Biochemist: How does a small helical binder cover a site where oily aromatic rings lie beside acidic side chains and polar loops? That is the problem posed by the integron-associated effector binding protein domain-containing protein from Erysipelothrix.

The target sequence is MLKVVELENEVVHHSLKLIGTRYTEVDQENGMYQNQWKTWFEGDLFEDVMKESAPHYASPIGLVAEDDAYWIGQIFRSDAPVPASYDSYPLPNGVLVNVFIEGSTQNGELFETPLVDFAWDHLKQANVIEAERQPKVILERYEYFDPSQEKTIMIIGFVI

The 64-residue starting minibinder is SKIDTMEALIDPTKYYIRQLKKKLKKADGEEKEEIEKKIKKAKEALKKFEKRLKELEEEARAAQ

Predicted starting complex, target first:
Amino acid sequence: MLKVVELENEVVHHSLKLIGTRYTEVDQENGMYQNQWKTWFEGDLFEDVMKESAPHYASPIGLVAEDDAYWIGQIFRSDAPVPASYDSYPLPNGVLVNVFIEGSTQNGELFETPLVDFAWDHLKQANVIEAERQPKVILERYEYFDPSQEKTIMIIGFVI
Amino acid sequence: SKIDTMEALIDPTKYYIRQLKKKLKKADGEEKEEIEKKIKKAKEALKKFEKRLKELEEEARAAQ
């Protein structure tokens, strides 16, 4: 059973950016960016993007931006240099609410539930956000993903 | 979709295994044994995920 095990807040005030690559719907296949993720994993792009600085989170990041573009990369402090082959997306100011979701690696529950919707619904039910609110930015973090364990943690972040 | 969700789990699992193999080259003693155990368990999980993906793809094809 999916379970929220932690909430963590972080204030964003001109302090964080994603360094990576921007994608849009013309890049999608079947409404998704799986080929772009595969390129990032197989091409060692997560290692390459951090060749000049350590990332703020030790994690590959998928990000839905304010303009609905999709970014793949890593999160850095705003003063980090941007390597020549990459672009950057400054996170909007606000509160980054990180939802830590634990689920089984064995029974398929992480596959059958949209984690973004699960996380957002939890925040509404917990009165952390108003029902009509929409996030400015959505982040998916793989920082604690560990398929060698019976359970793993996925993190969904929302800038609100 | 279930297929898309499964692919979203498979790709980071392959990446996790590859990163552990890189660490294994530099590891010794107890750390080496721990990493080898993690790789074995992650490979077992990957086989289950890939089998499930194949089943989902067969179901989608049969429904057409």
């Amino acid at each position: 059973m999916l379970k929220v095990v932690e909430l963590e807040n972080e204030v964003v005030h001109h302090s964080l950016k994603l360094i990576g690559t921007r994608y849009t719907e013309v890049d999608q296949e079947n409404g998704m960016y799986q080929n772009q993720w595969k390129t990032w994993f197989e091409g060692d792009l997560f290692e390459d993007v951090m060749k000049e600085s350590a990332p703020h989170y030790a994690s590959p990041i998928g990000l839905v931006a304010e303009d609905d573009a999709y970014w793949i990369g890593q999160i850095f402090r705003s003063d980090a240099p941007v390597p020549a082959s990459y672009d950057s997306y400054p996170l909007p100011n606000g509160v980054l609410v990180n939802v830590f979701i634990e689920g089984s690696t064995q029974n398929g529950e992480l596959f059958e539930t949209p984690l973004v919707d699960f996380a957002w619904d939890h925040l509404k039910q917990a009165n952390v956000i108003e029902a009509e609110r929409q996030p400015k930015v959505i982040l998916e973090r793989y920082e604690y993903f560990d398929p060698s364990q019976e359970k793993t943690i996925m993190i969904i972040g929302f800038v609100i | 979709s279930k297929i898309d969700t499964m692919e979203a789990l498979i790709d980071p699992t392959k990446y996790y295994i590859r990163q552990l193999k890189k660490k294994l080259k530099k590891a010794d003693g107890e750390e080496k044994e721990e990493i080898e155990k993690k790789i074995k368990k992650a490979k077992e999980a990957l086989k289950k995920f890939e089998k499930r993906l194949k089943e989902l793809e067969e179901e989608a094809r049969a429904a057409q």

Structural biologist: It has to bury nonpolar surface without stranding charged groups away from water or a partner. Every structure and every verdict on binding here is computed, not measured. Each mutant is compared with the template, the best design so far.

Biochemist: What does Lys48 to Gly do in the binder's second helix?

Structural biologist: The ranking is essentially unchanged, so the template stays. Lysine hydrogen bonds to target Gln106, while glycine makes no lasting contact, which suggests that this bond contributes little.

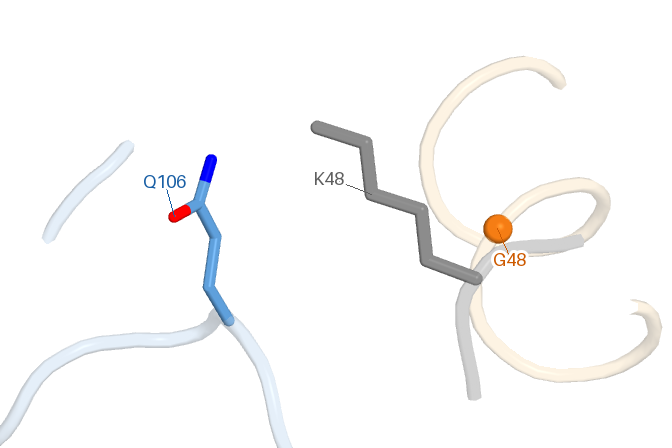
Lys48 to Gly near target Gln106, with the old side chain gray, the new residue orange and the target blue. Dashes in these pictures mark polar contacts in a single prediction; the text goes by what most predictions agree on, which may be fewer bonds.

Biochemist: And Asp4 to Thr, in the first helix?

Structural biologist: It ranks about the same and is not kept. Either side chain rests against target Met32, so that contact apparently needs no negative charge.

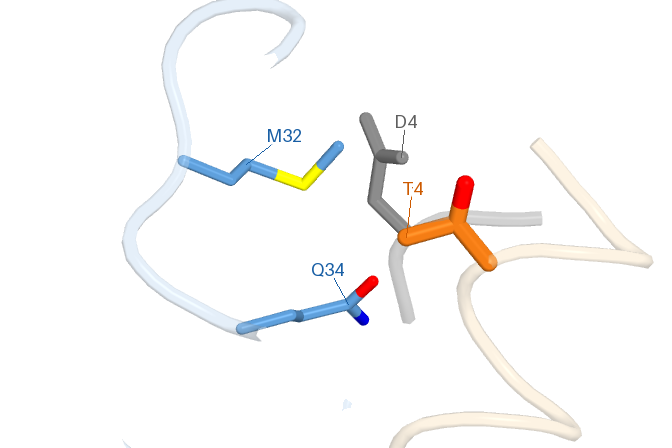
Asp4 to Thr beside target Met32 and Gln34.

Biochemist: What about Leu9 to Ile, further along that helix?

Structural biologist: The predicted effect is neutral, and leucine stays. Both isomers lie against target Phe111 and Phe145, which seem to accept either hydrocarbon shape. Elsewhere, binder Phe49 gains contact with target Thr105 and Gln106, while binder Gln19 loses its hydrogen bond to target Glu47.

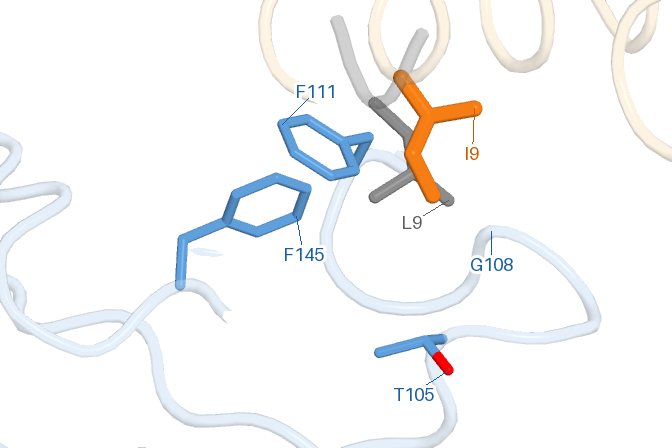
Leu9 to Ile near target Phe111 and Phe145.

Biochemist: How does Thr13 to Ser fare, a turn further on?

Structural biologist: It ranks better and becomes the template. Serine lacks threonine's methyl group but still touches target Pro147. Binder Arg18 gains a hydrogen bond to the backbone of target Gly43, and binder Tyr15 loses its packing against target Glu47. These small changes don't clearly explain the gain.

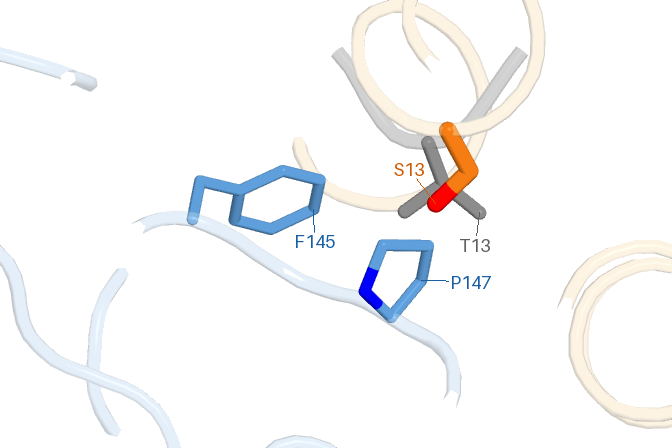
Thr13 to Ser beside target Phe145 and Pro147.

Biochemist: Suppose Tyr15 to Lys comes with Arg18 to Gly, both in the first helix?

Structural biologist: That mutant is a far poorer predicted binder and is dropped. Tyrosine lies against target Phe41 and Phe46; lysine keeps Phe41 but trades Phe46 for salt bridges to target Asp44 and Glu47. Glycine gives up arginine's salt bridge to Asp44 and its hydrogen bonds to the target backbone, and the binder shifts position. The new charge pairs apparently can't compensate, though neither mutation can be blamed alone.

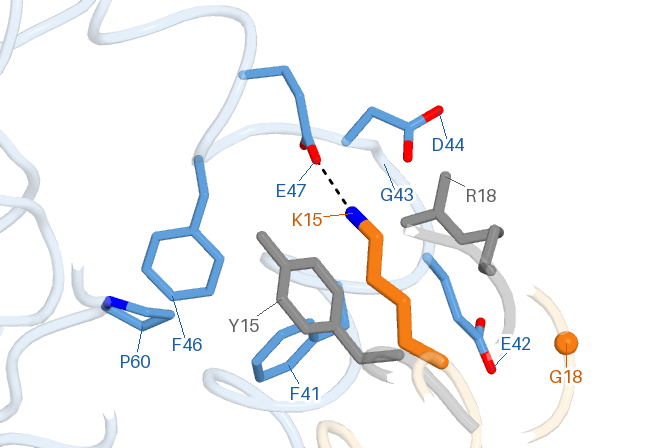
Tyr15 to Lys and Arg18 to Gly near target Phe41, Asp44, Phe46 and Glu47.

Biochemist: What happens with Lys41 to Pro and Ala42 to Lys, in the second helix?

Structural biologist: The pair ranks far worse and is discarded. In the template, Lys41 meets target Ser148, and Ala42 just grazes target Pro147 and Ser148. The mutant can't be placed reliably on the target, so there are no new contacts to interpret. Proline may disrupt the helix, and lysine may be too large for alanine's place.

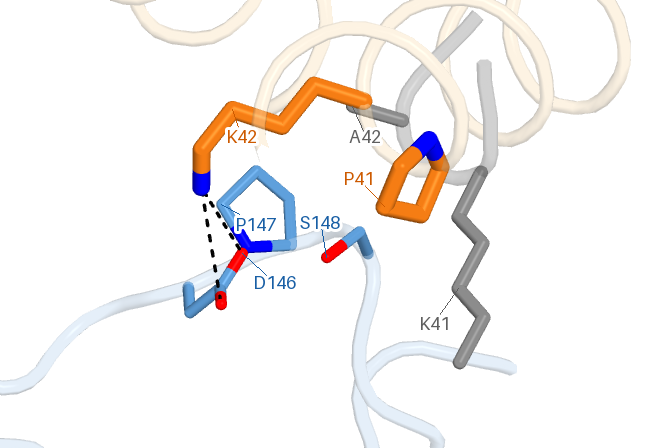
Lys41 to Pro and Ala42 to Lys with target Asp146, Pro147 and Ser148.

Biochemist: And Pro12 to Met, in the first helix?

Structural biologist: This is expected to enhance affinity, and it joins Ser13 in the template. Proline touches target Phe41, Tyr142 and Phe145; methionine keeps those and also reaches target Phe111. Its flexible nonpolar chain plausibly fills the aromatic patch more fully, and removing proline may steady the helix. Binder Tyr16 also gains contact with Phe145, and binder Ala42 and Ala45 settle against target Pro147.

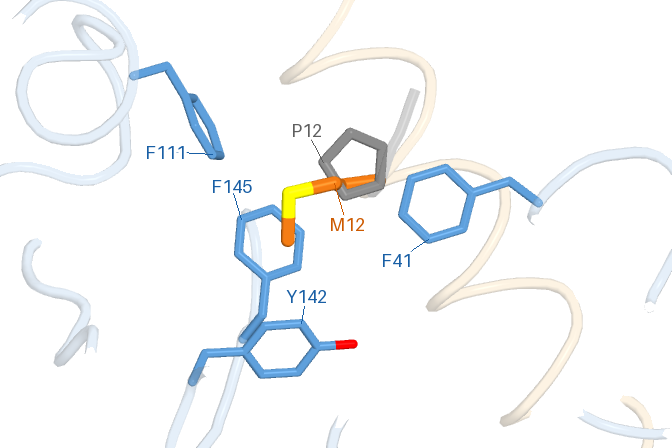
Pro12 to Met among target Phe41, Phe111, Tyr142 and Phe145.

Biochemist: What does Arg18 to Phe do?

Structural biologist: Its predicted effect is negative, so arginine stays. Arginine forms a salt bridge with target Asp44 and a hydrogen bond to the backbone of target Phe41. Phenylalanine can make neither and merely leans on Asp44, probably a poor match for a carboxylate.

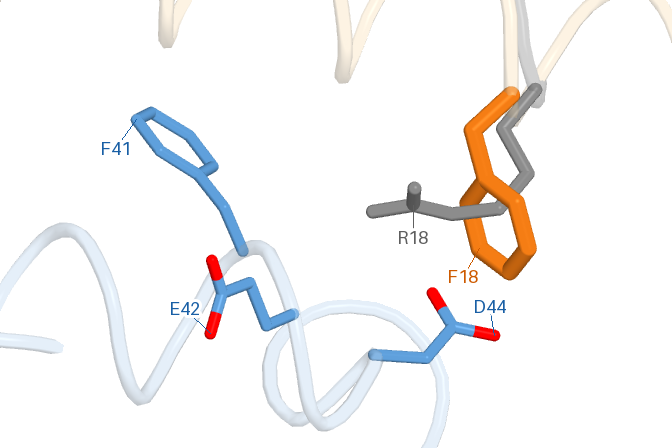
Arg18 to Phe near target Phe41, Glu42 and Asp44.

Biochemist: How about Asp4 to Arg together with Leu9 to Ala?

Structural biologist: They are expected to reduce affinity sharply, and neither is kept. Arginine still touches target Met32, but the backbone hydrogen bond to target Gln34 goes. Alanine retains target Phe111 without reaching Phe145. Binder Met12 also loses Phe111, and binder Asp11 loses its salt bridge to target Lys38. Thinner hydrophobic packing is a plausible cause, but the two effects aren't separated.

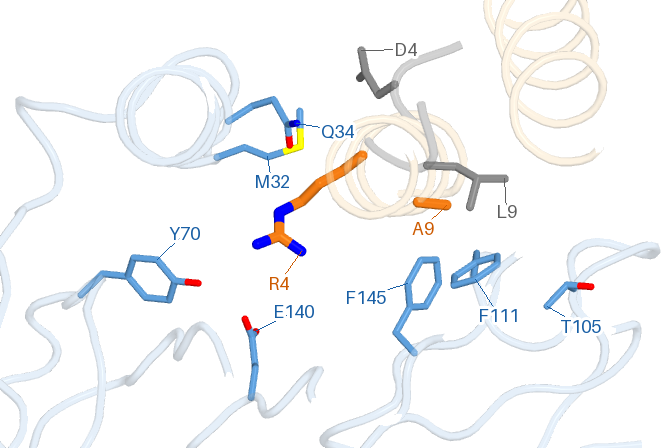
Asp4 to Arg and Leu9 to Ala with target Met32, Gln34, Phe111 and Phe145.

Biochemist: What of Phe49 to Asn, in the second helix?

Structural biologist: It ranks about level with the template, which stays. The ring's packing against target Gln106 and Pro147 gives way to a hydrogen bond with the backbone of target Thr105. This polar loop seems able to accommodate either kind of contact.

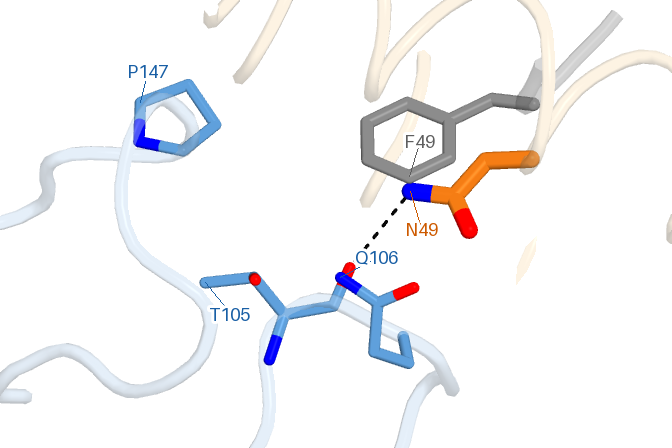
Phe49 to Asn near target Thr105, Gln106 and Pro147.

Biochemist: And Leu9 to Arg?

Structural biologist: That is a poorer predicted binder, so leucine remains. Arginine hydrogen bonds to the backbone of target Thr105 and Gln106 and touches target Gly108 and Phe111, but leaves Phe145. Since isoleucine keeps both rings and is tolerated, I infer that this position favors a nonpolar side chain spanning the two.

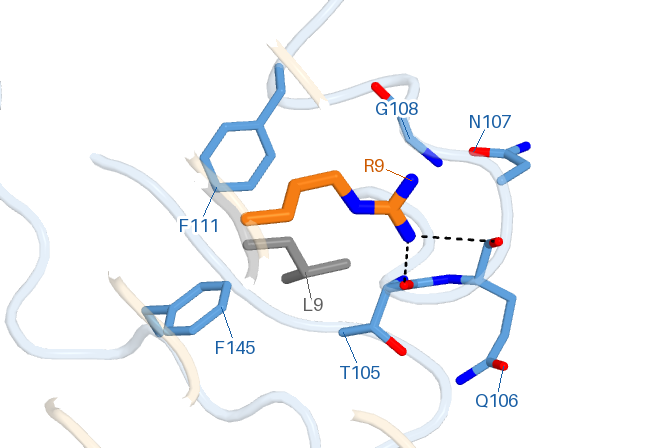
Leu9 to Arg with target Thr105, Gln106, Phe111 and Phe145.

Biochemist: What comes of Ala42 to Glu?

Structural biologist: The predicted effect is strongly negative, and the mutation is dropped. Alanine sits against target Pro147. Glutamate instead hydrogen bonds to target Ser148 and brings its negative charge near target Asp146. Repulsion and extra bulk probably outweigh the new bonds, even though binder Lys38 gains a salt bridge to Asp146.

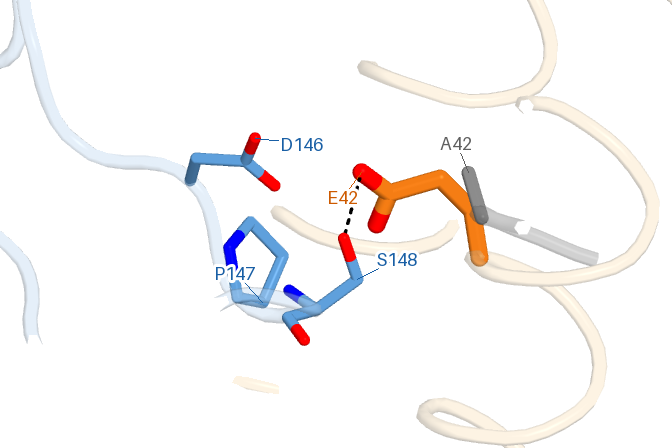
Ala42 to Glu beside target Asp146, Pro147 and Ser148.

Biochemist: How does Ala42 to Met compare with the template?

Structural biologist: It ranks worse, so alanine stays. Methionine preserves the contact with target Pro147, but binder Tyr16 loses its packing and hydrogen bond with target Asp146 and bonds to the backbone of target Tyr142 instead. Even uncharged bulk here seems to disturb a neighbor.

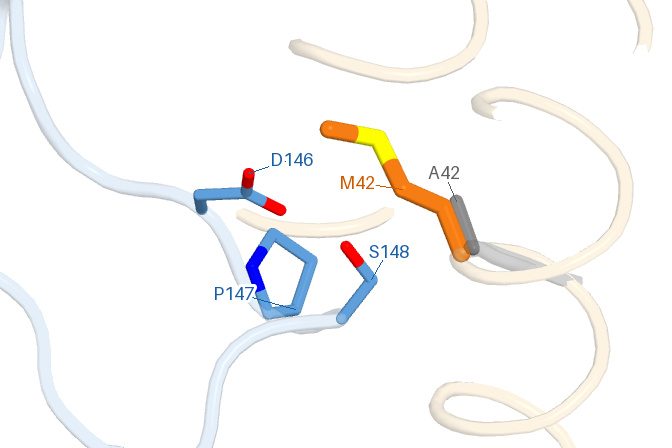
Ala42 to Met beside target Asp146, Pro147 and Ser148.

Biochemist: What about Glu7 to Asp in the first helix, with Ala42 to Thr?

Structural biologist: This mutant ranks far worse and is set aside. Aspartate rests on target Gln34, which glutamate only brushes, and threonine still meets target Pro147. However, the binder moves, and its Thr5 loses target Gly108 and Phe111. Crowding by threonine would fit the other replacements of Ala42, but the aspartate could contribute too.

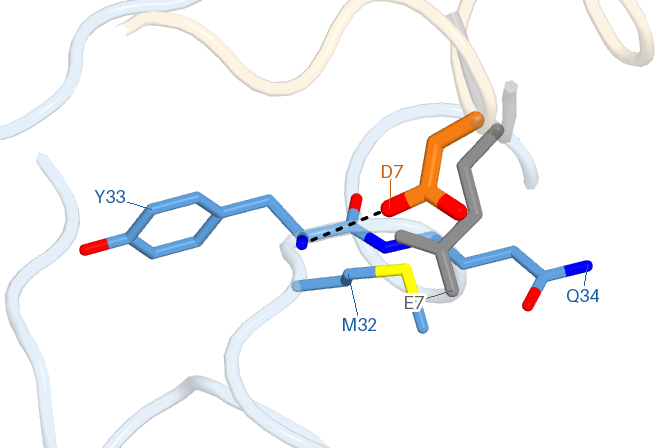
Glu7 to Asp near target Met32, Tyr33 and Gln34, with the old binder laid onto the new pose.

Biochemist: And Met6 to Phe with Ala8 to Leu, early in the first helix?

Structural biologist: The result is a better predicted binder, and both mutations enter the template. Met6 has no stable partner, and Ala8 only skims target Gln34. Now phenylalanine lies against target Asn107 and leucine against target Phe111, while binder Lys2 gains a salt bridge to target Glu112. The larger side chains probably bury more surface, though the credit belongs to the pair.

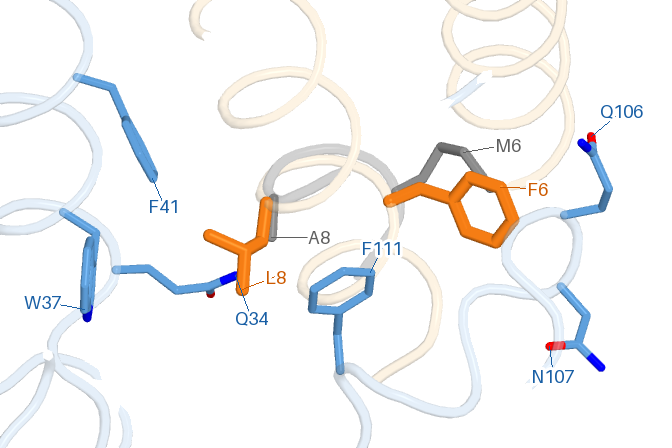
Met6 to Phe and Ala8 to Leu near target Gln34, Asn107 and Phe111.

Biochemist: What does Arg18 to Lys do?

Structural biologist: Predicted affinity is about unchanged, and arginine is retained. Lysine loses the salt bridge to target Asp44 but hydrogen bonds to the backbone of target Glu42 and Gly43 as well as Phe41. Set beside phenylalanine, this suggests that a positive hydrogen bond donor matters more than that particular salt bridge.

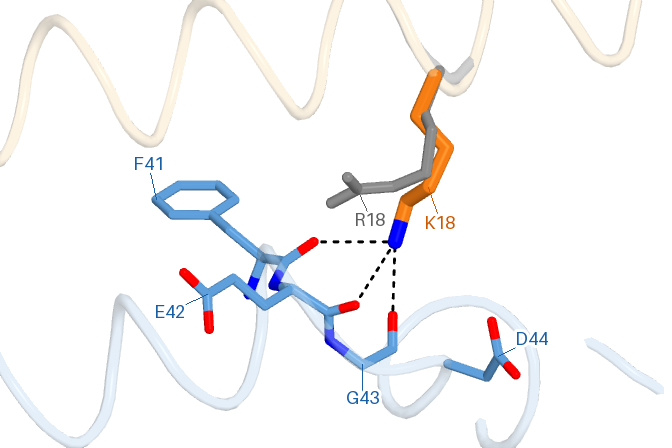
Arg18 to Lys with target Phe41, Glu42, Gly43 and Asp44.

Biochemist: How do Met12 to Ile and Arg18 to Val fare together?

Structural biologist: They are expected to reduce affinity greatly, so the template stands. Isoleucine keeps target Phe41, Tyr142 and Phe145 but misses Phe111, and valine loses arginine's polar bonds without finding a partner. Both side chains are shorter and branch near the backbone, so lost reach may explain it, though their shares are unknown.

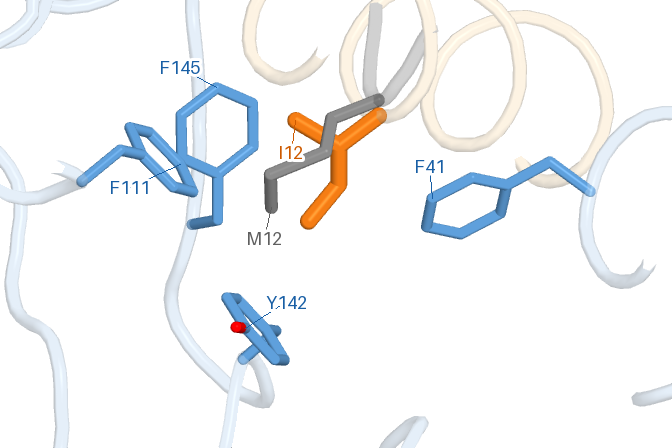
Met12 to Ile among target Phe41, Phe111, Tyr142 and Phe145.

Biochemist: What about Tyr16 to Arg in the first helix, with Ala45 to Phe in the second?

Structural biologist: The predicted effect is negative, and neither is adopted. Tyrosine lies along target Phe145, Asp146 and Pro147 and hydrogen bonds to Asp146. Arginine keeps Pro147 but bonds to the backbone of target Tyr142 and Phe145 instead. Alanine touches Pro147 and Ser148 of the target; phenylalanine leaves Pro147 and spreads to target Gln106, Gln149 and Glu150. A broader footprint may not repay an altered fit around this loop, but either mutation could be responsible.

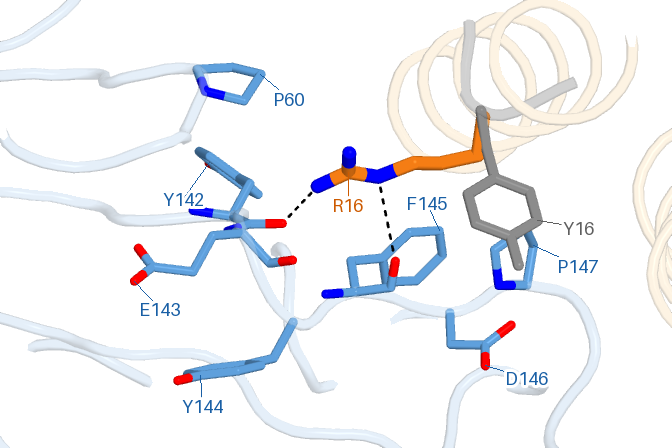
Tyr16 to Arg near target Tyr142, Phe145, Asp146 and Pro147.

Biochemist: Which design comes out best overall?

Structural biologist: The one carrying Thr13 to Ser, Pro12 to Met, Met6 to Phe and Ala8 to Leu. It ranks far better than the start, and its interface is predicted with confidence.

Its sequence is SKIDTFELLIDMSKYYIRQLKKKLKKADGEEKEEIEKKIKKAKEALKKFEKRLKELEEEARAAQ

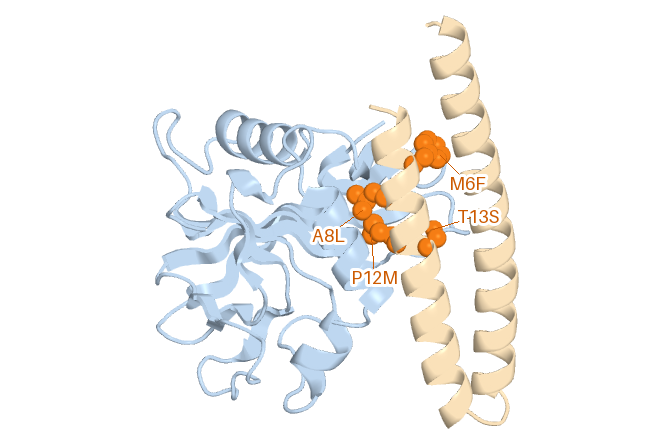
The final complex, with the target pale blue, the binder pale orange and side chains that differ from the start as orange spheres.

Biochemist: So what does this target want from a binder?

Structural biologist: The predictions favor a first helix that covers the target's aromatic patch with nonpolar side chains of sufficient reach. Binder Met12 spans target Phe41, Phe111, Tyr142 and Phe145, and leucine or isoleucine at binder position 9 bridges Phe111 and Phe145. The binder's Phe6 and Leu8 together extend that surface, and serine is preferred to threonine at 13. Its Tyr15 and Tyr16 look worth keeping, although each is replaced only in a double mutant.

Around that core, the predictions favor arginine or lysine at binder position 18, facing the target backbone near Asp44, and a small alanine at 42, against target Pro147. Binder positions 4, 48 and 49 tolerate the single mutations tried. The things to avoid are charge at 9, nonpolar residues at 18, and bulk at 42, especially with a negative charge close to target Asp146.